Q: The target is a UPF0175 family protein from Bacteroidota.

Target sequence: MKKVVIELPEDYNISESEAVIAMAAQLFEMGKLSLGQAAQLAGYEKRDFIEILSSYGVSVFNYLAEDVDNDLKSADLNNI

Starting binder: SSPREQAERFDELLLQWVRGEIDDVADYRRAFRALFDDFVRDRGLSPERMQPTFERLFADRAALRN

A model of the two together, with the target as the first chain:
């Protein structure tokens, strides 16, 4: 189990919950976490986390584009 | 369409599905098909050749509502 401890000055207008959600959303956008992993880290079901990502302006589409690119490589090889 | 505009359309459709604004999975599949075909054609590829990819990506998205 990895542990991260962050102390936030009281005059920062950031709740503990907001900090965790922002970290999960960013790690998802970076491709470091799957949708399920990021949702679990933030403490949400996947379908609720998709709503949260939308509110943060984070796209789920990047995952789709990568899948298509990988399959294009396979399709090209098969199409000789 | 630009890559960002396509991403927005896919994301918006997924939200409609997850929220239950689209009740029928067949309606979701049809809308997803239209976006997917445009996406693939913009890359100079045949939707017919990308059918296995469509099936996998759609199934993954359809399951997110559960």
């Amino acid at each position: 189990m990895k542990k991260v401890v962050i102390e936030l000055p009281e005059d920062y207008n950031i709740s503990e919950s907001e900090a965790v959600i922002a970290m999960a959303a960013q790690l998802f956008e970076m491709g470091k976490l799957s949708l399920g992993q990021a949702a679990q880290l933030a403490g949400y079901e996947k379908r609720d986390f998709i709503e949260i990502l939308s509110s943060y302006g984070v796209s789920v589409f990047n995952y789709l584009a990568e899948d298509v690119d990988n399959d294009l490589k396979s399709a090209d090889l098969n199409n000789i | 369409s630009s890559p960002r505009e396509q991403a927005e359309r896919f994301d918006e459709l997924l939200l409609q599905w997850v929220r239950g604004e689209i009740d029928d999975v067949a309606d979701y599949r049809r809308a997803f098909r239209a976006l997917f075909d445009d996406f693939v054609r913009d890359r100079g590829l045949s939707p017919e050749r990308m059918q296995p990819t469509f099936e996998r990506l759609f199934a993954d998205r359809a399951a997110l509502r559960n």

A: The structures and binding effects described here are plausible, but all are computed rather than measured.

Q: What do V25E and R49E do to the binder in the first round?

A: Predicted binding is about the same, so the starting design remains the template, the design on which substitutions are made. Binder position 25, in helix 2, has no lasting target contact as valine or glutamate. Arg49, in helix 3, only grazes target Asn79, so there is probably little to lose when glutamate gives up that contact.

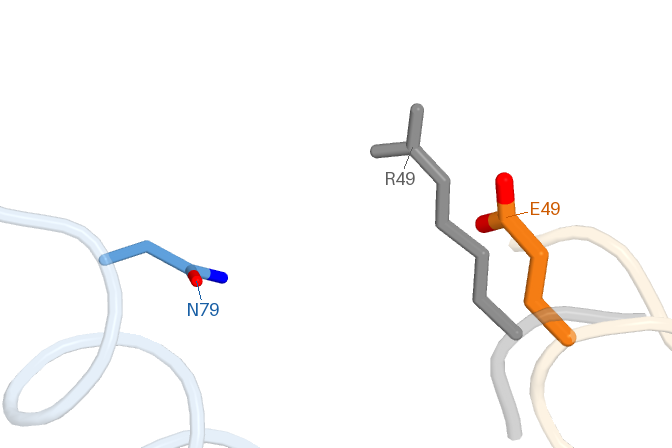
R49E is shown near target Asn79, with the old side chain gray, the new one orange and the target's residues blue. Dashes in these pictures mark polar contacts in a single prediction; the text goes by what most predictions agree on, which may be fewer bonds.

Q: What about Q6Y, F10W and F39W?

A: They make no appreciable difference in silico, and the template stays. All three binder positions keep their contact with target Phe61, a glancing one at position 6. Trp39 also reaches target Leu64, and binder Arg43 gains a salt bridge to target Asp69, but the larger rings bring no evident net benefit.

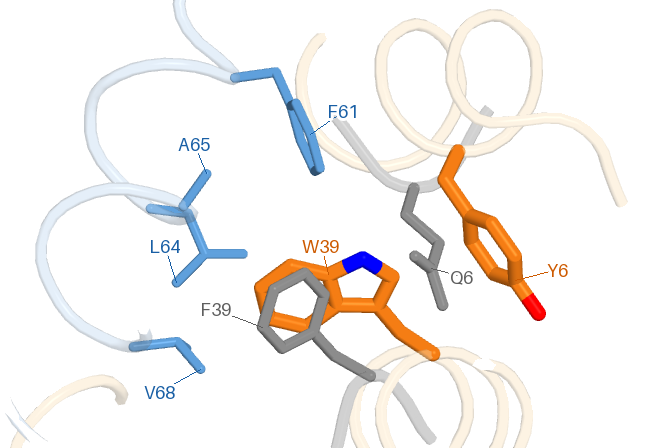
F39W and Q6Y are shown with target Phe61, Leu64, Ala65 and Val68.

Q: How do D11S and R19Y fare?

A: The pair is predicted to impair binding and is dropped. In the template's helix 1, Asp11 hydrogen-bonds to target Ser59 and the backbone of Val60 and Phe61, while Arg19 forms a salt bridge with target Glu51. The variant cannot be placed reliably. A shorter serine and an uncharged tyrosine could each undo those polar links.

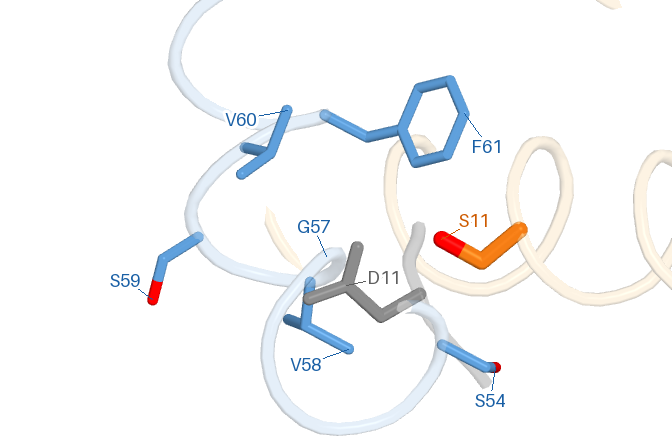
D11S is shown with target Ser59, Val60, Phe61 and nearby residues.

Q: And L14G with R49K?

A: Predicted binding is weaker, so neither is kept. Binder Leu14 rests against target Ile50 and Val60. Glycine would remove that hydrophobic contact and could loosen helix 1, a likelier cause than the conservative change at peripheral position 49, though the variant's placement is uncertain.

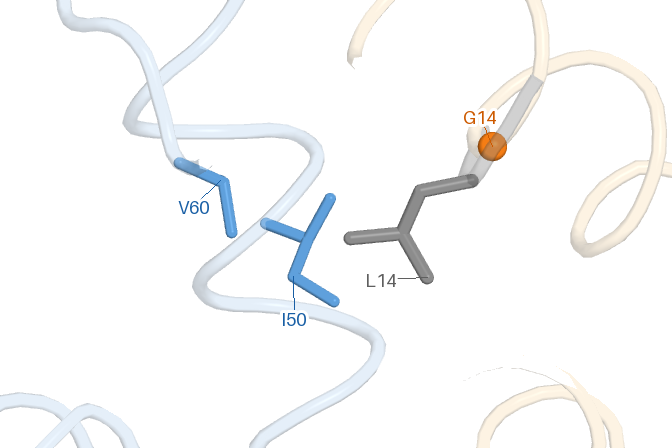
L14G is shown with target Ile50 and Val60.

Q: What happens with V18I and R61F?

A: This design outperforms the template in silico by a wide margin and becomes the new template. Binder Ile18 keeps valine's contact with target Arg47 and also reaches Ile50. In helix 3, binder Arg61 lay against target Leu64; phenylalanine there meets both that leucine and the target's own Phe61. Both substitutions plausibly bury more hydrophobic surface, but their contributions cannot be separated.

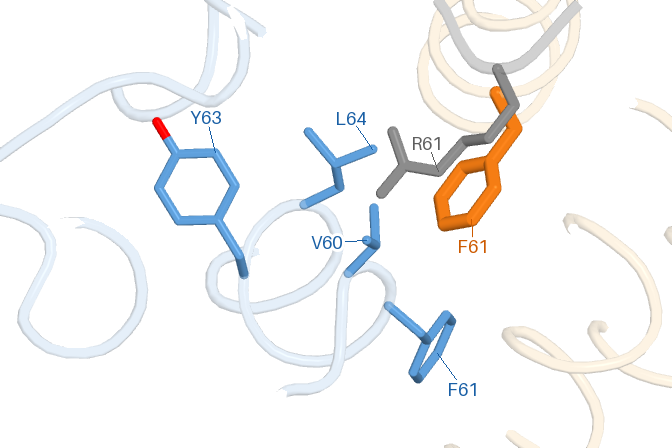
R61F is shown with target Val60, Phe61, Tyr63 and Leu64.

Q: What do F10L, R43L and L45H do on that template?

A: They are expected to be roughly neutral and are not carried forward. Binder Leu10 still meets target Phe61. Leu43 gives up arginine's salt bridge to target Asp69, while His45, in the binder's loop, gains a hydrogen bond to target Ser74. The binder shifts, and its gains and losses seem to cancel.

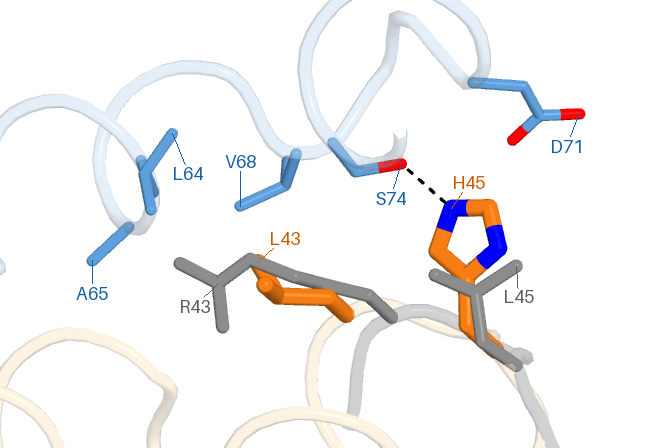
R43L and L45H are shown with target Val68, Asp71 and Ser74, the old binder laid onto the new pose.

Q: How about I18V, F61R and A63G?

A: Predicted binding is much weaker, and the template stands. Restored to the binder, Val18 only brushes target Arg47 and Ile50, and Arg61 only skims target Val60, Phe61 and Asn62. This supports the value of Ile18 and Phe61 as a pair, although Gly63, which has no persistent target contact, might also destabilize helix 3.

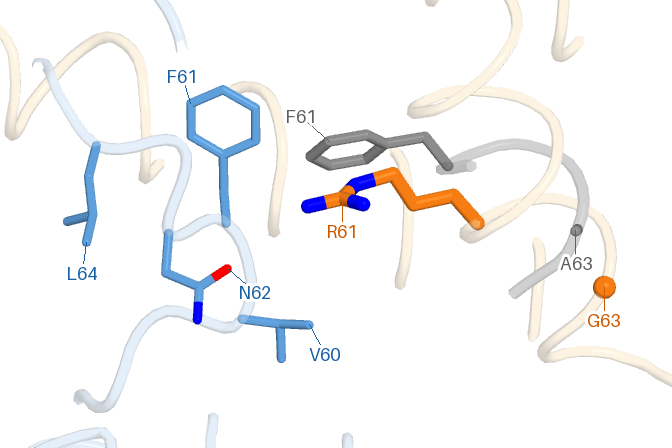
F61R and A63G are shown with target Val60, Phe61, Asn62 and Leu64.

Q: What comes of E8R and F39Q?

A: Together they are expected to hurt considerably, so the template is unchanged. Binder Phe39, in helix 2, lies against target Phe61 and Val68, whereas glutamine meets target Leu64 instead. Binder position 8 makes no sustained contact either way, which suggests that losing the aromatic ring is the main cost.

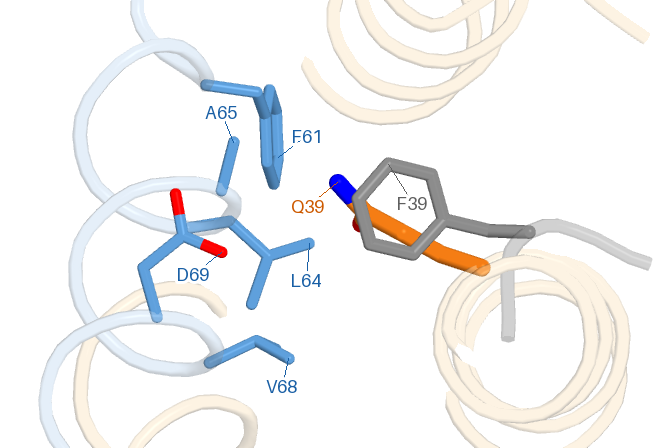
F39Q is shown with target Phe61, Leu64 and Val68.

Q: And E8R combined with F10L and R43L?

A: These are predicted to improve binding, and all three enter the template. Binder Leu43 trades the salt bridge with target Asp69 for contact with Tyr63 and a backbone hydrogen bond to Lys73. The binder shifts, bringing its Pro3 and Arg4 onto target Tyr63 too, so covering that ring may be the benefit. Leu10 still touches target Phe61, and Arg8 has no stable contact. F10L and R43L were neutral alongside L45H, so no single substitution earns the credit.

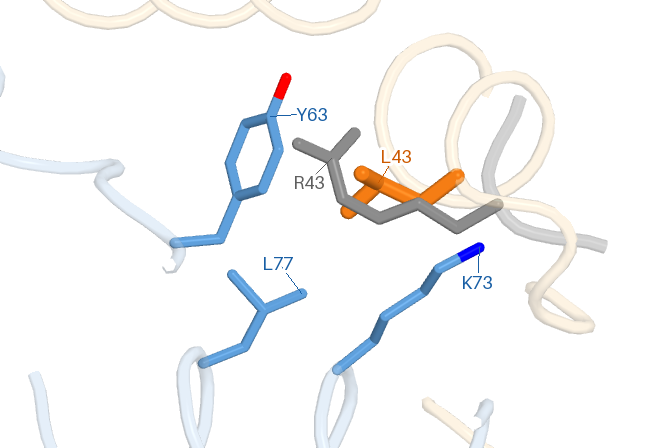
R43L is shown with target Tyr63, Lys73 and Leu77, the old binder laid onto the new pose.

Q: What is the effect of L10E, L43G and L64Q?

A: The variant underperforms badly in silico and is set aside. In the template, Leu10 meets target Phe61, Leu43 meets target Tyr63, and Leu64 lies along target Lys46 and Arg47. No dependable arrangement emerges for the variant, but replacing these leucines with a charge, a glycine and an amide presumably strips away nonpolar contact.

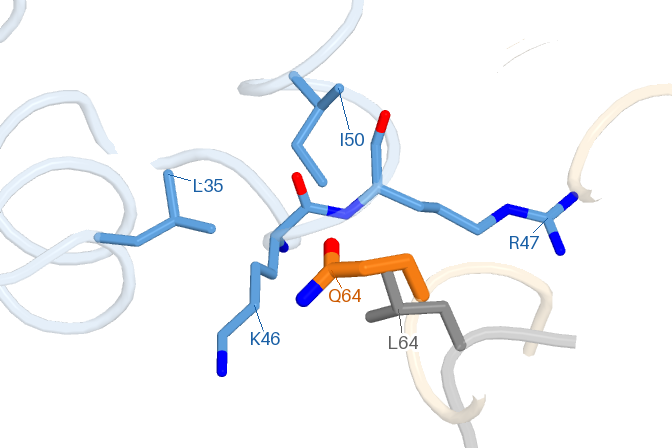
L64Q is shown with target Leu35, Lys46, Arg47 and Ile50, the variant laid onto the earlier design's pose.

Q: What about L15K and L45Q?

A: Predicted binding hardly changes, so the template is retained. Binder Lys15 keeps leucine's contact with target Glu51 and hydrogen-bonds to Ser54, so a long, positively charged side chain seems acceptable here. Gln45 loses leucine's contacts with target Asn70 and Lys73 and just brushes Asp71. Binder Phe61 gains target Val60 and Ile80, perhaps compensating.

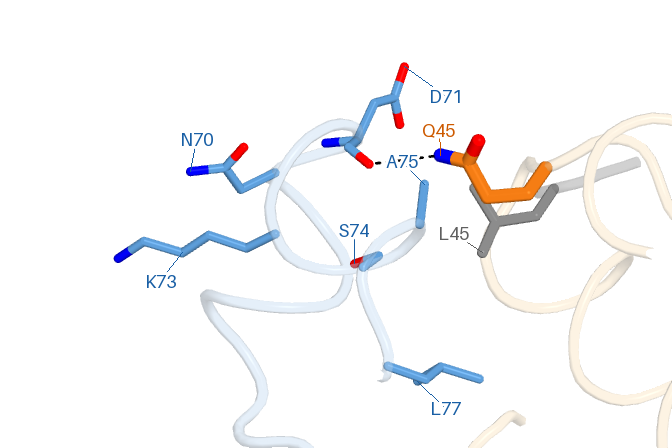
L45Q is shown with target Asn70, Asp71 and Lys73.

Q: How does the round with R19M, M50F and F61M go?

A: It is predicted to impair binding severely, and nothing is kept. The template's Arg19 pairs with target Glu51, its Met50 sits against target Ser74 and Leu77, and its Phe61 meets target Phe61. Lost charge, added bulk or a lost ring could each matter; the variant's position is too uncertain to tell.

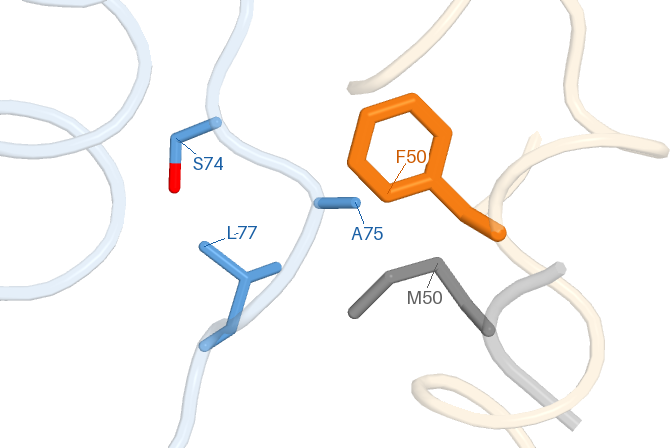
M50F is shown with target Ser74, Ala75 and Leu77.

Q: And R49E with L64V?

A: The pair is expected to hurt and is discarded. Binder Val64 keeps target Lys46 but exchanges Arg47 for Ile50, and the binder moves, taking its Pro3 and Arg4 off target Tyr63. Position 49 has no regular contact, and R49E was tolerated earlier, so the shorter, less helix-friendly valine is the likelier cause.

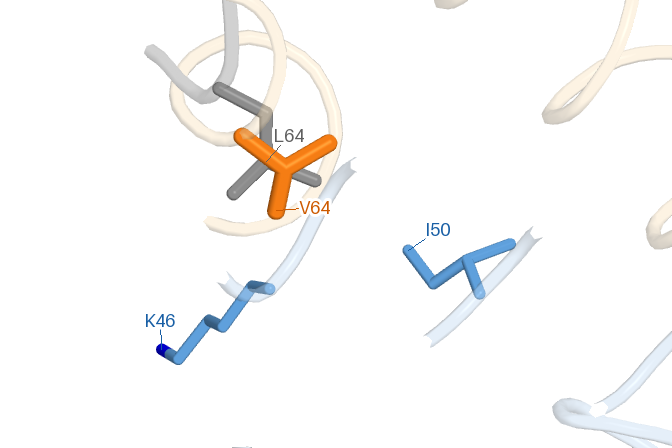
L64V is shown with target Lys46 and Ile50, the old binder laid onto the new pose.

Q: What follows from I18V and L43R?

A: Predicted binding is weaker, so the template keeps Ile18 and Leu43. Val18 touches target Arg47 instead of Ile50. Arg43 loses target Tyr63 and Lys73, making only faint contacts around Val68 as the binder shifts. Either return to a starting residue could cost hydrophobic contact.

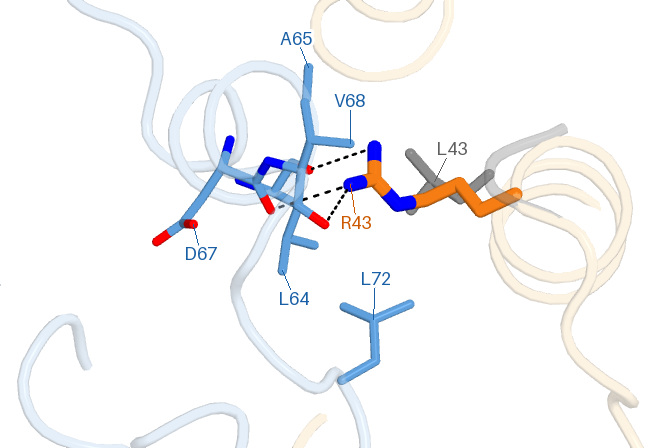
L43R is shown with target Ala65, Asp67, Val68 and Leu72, the old binder laid onto the new pose.

Q: What do R4Y, L15D and I18W do?

A: They underperform heavily in silico and are not adopted. Along the template's helix 1, Arg4 meets target Tyr63, Leu15 meets target Glu51 and Ser54, and Ile18 meets target Ile50. Aspartate might repel Glu51 and tryptophan might crowd Ile50, but without a trustworthy structure for the variant these remain inferences.

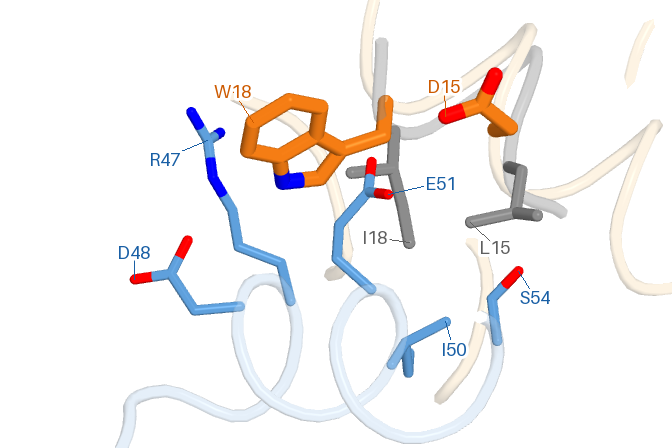
I18W and L15D are shown with target Arg47, Ile50, Glu51 and Ser54, the variant laid onto the earlier design's pose.

Q: How about L45Y and R56Q?

A: This combination is predicted to impair binding, leaving the template as it is. Binder Tyr45 replaces leucine's contacts with target Asn70 and Lys73 with hydrogen bonds to the backbone of Leu72 and Ala75. Gln56 loses arginine's hydrogen bond to the backbone of target Asn78. The binder also shifts and sheds contacts with target Tyr63, which the new bonds apparently do not repay.

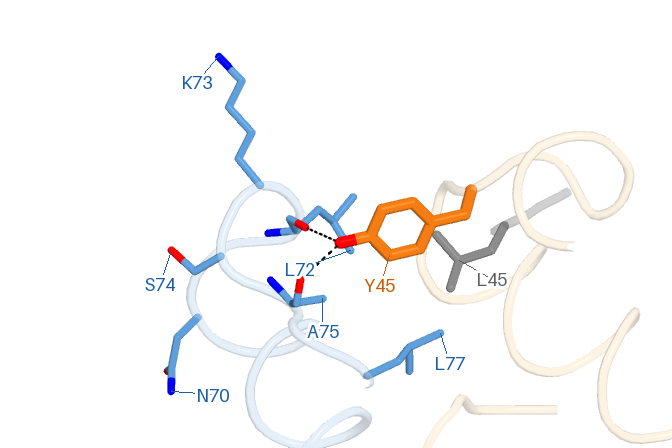
L45Y is shown with target Asn70, Leu72, Lys73 and Ala75.

Q: What happens with L15R, F61I and R65A?

A: Predicted binding is far weaker, and these are dropped. Binder Arg15 keeps target Ser54 but loses Glu51, Ile61 still meets target Phe61 and adds Ile80, and Ala65 loses a faint touch on target Arg47. These modest changes do not explain so large a drop, though the binder also moves, separating its Pro3 and Arg4 from target Tyr63.

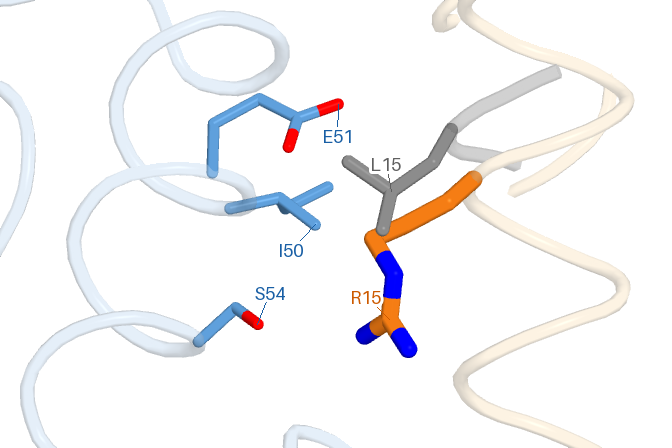
L15R is shown with target Ile50, Glu51 and Ser54.

Q: And F32Y, L43N and L64G?

A: They are expected to hurt greatly, so the template holds. Binder Tyr32 preserves the contact with target Phe61, but Asn43 leaves target Tyr63 and Lys73 for Val68, and Gly64 loses target Lys46 and scarcely reaches Arg47. The binder shifts, and the missing leucines seem the likeliest explanation.

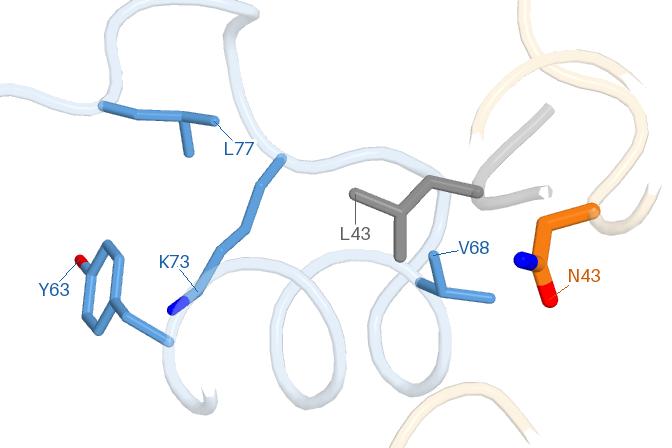
L43N is shown with target Tyr63, Val68, Lys73 and Leu77.

Q: Which design is best overall?

A: The template from round nine, carrying E8R, F10L, V18I, R43L and R61F. Its predicted binding is much stronger than the starting design's, and its interface is modelled with confidence.

Final binder: SSPREQARRLDELLLQWIRGEIDDVADYRRAFRALFDDFVRDLGLSPERMQPTFERLFADFAALRN

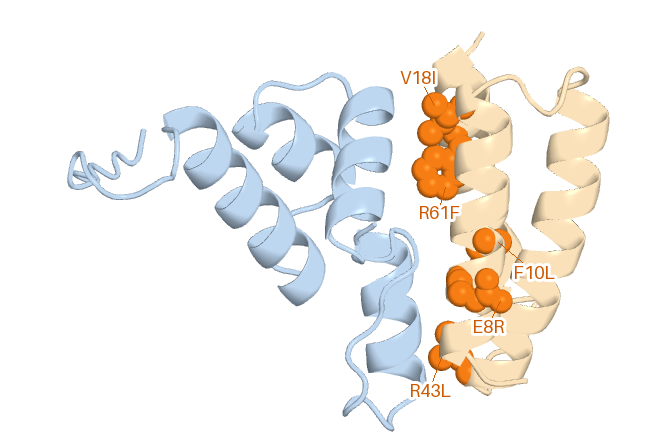
The whole final complex is shown with the target pale blue, the binder pale orange and the side chains that differ from the start as orange spheres.

Q: What does this target want from a binder?

A: The predictions favor hydrophobic cover for the target's Phe61, Tyr63 and Ile50. The binder surrounds target Phe61 with phenylalanines at 32, 39 and 61 and leucine or an aromatic at 10. Its Leu43 covers Tyr63 together with Pro3, Arg4 and Phe39, while its Leu14 and Ile18 cover Ile50. A leucine at binder position 64 appears to suit the long side chains of target Lys46 and Arg47.

They also favor keeping the polar anchors: binder Asp11 against target Ser59 and the adjoining backbone, Arg19 against target Glu51, and possibly Arg56 against target Asn78. Binder positions 25 and 49 look tolerant.

Because substitutions came in groups, the warnings are inferences. The predictions disfavor glycine at binder position 14, a polar residue at 39, smaller or polar residues at 43 and 64, loss of the ring at 61, acidic residues at 10 or 15, and bulky aromatics at 18 or 50.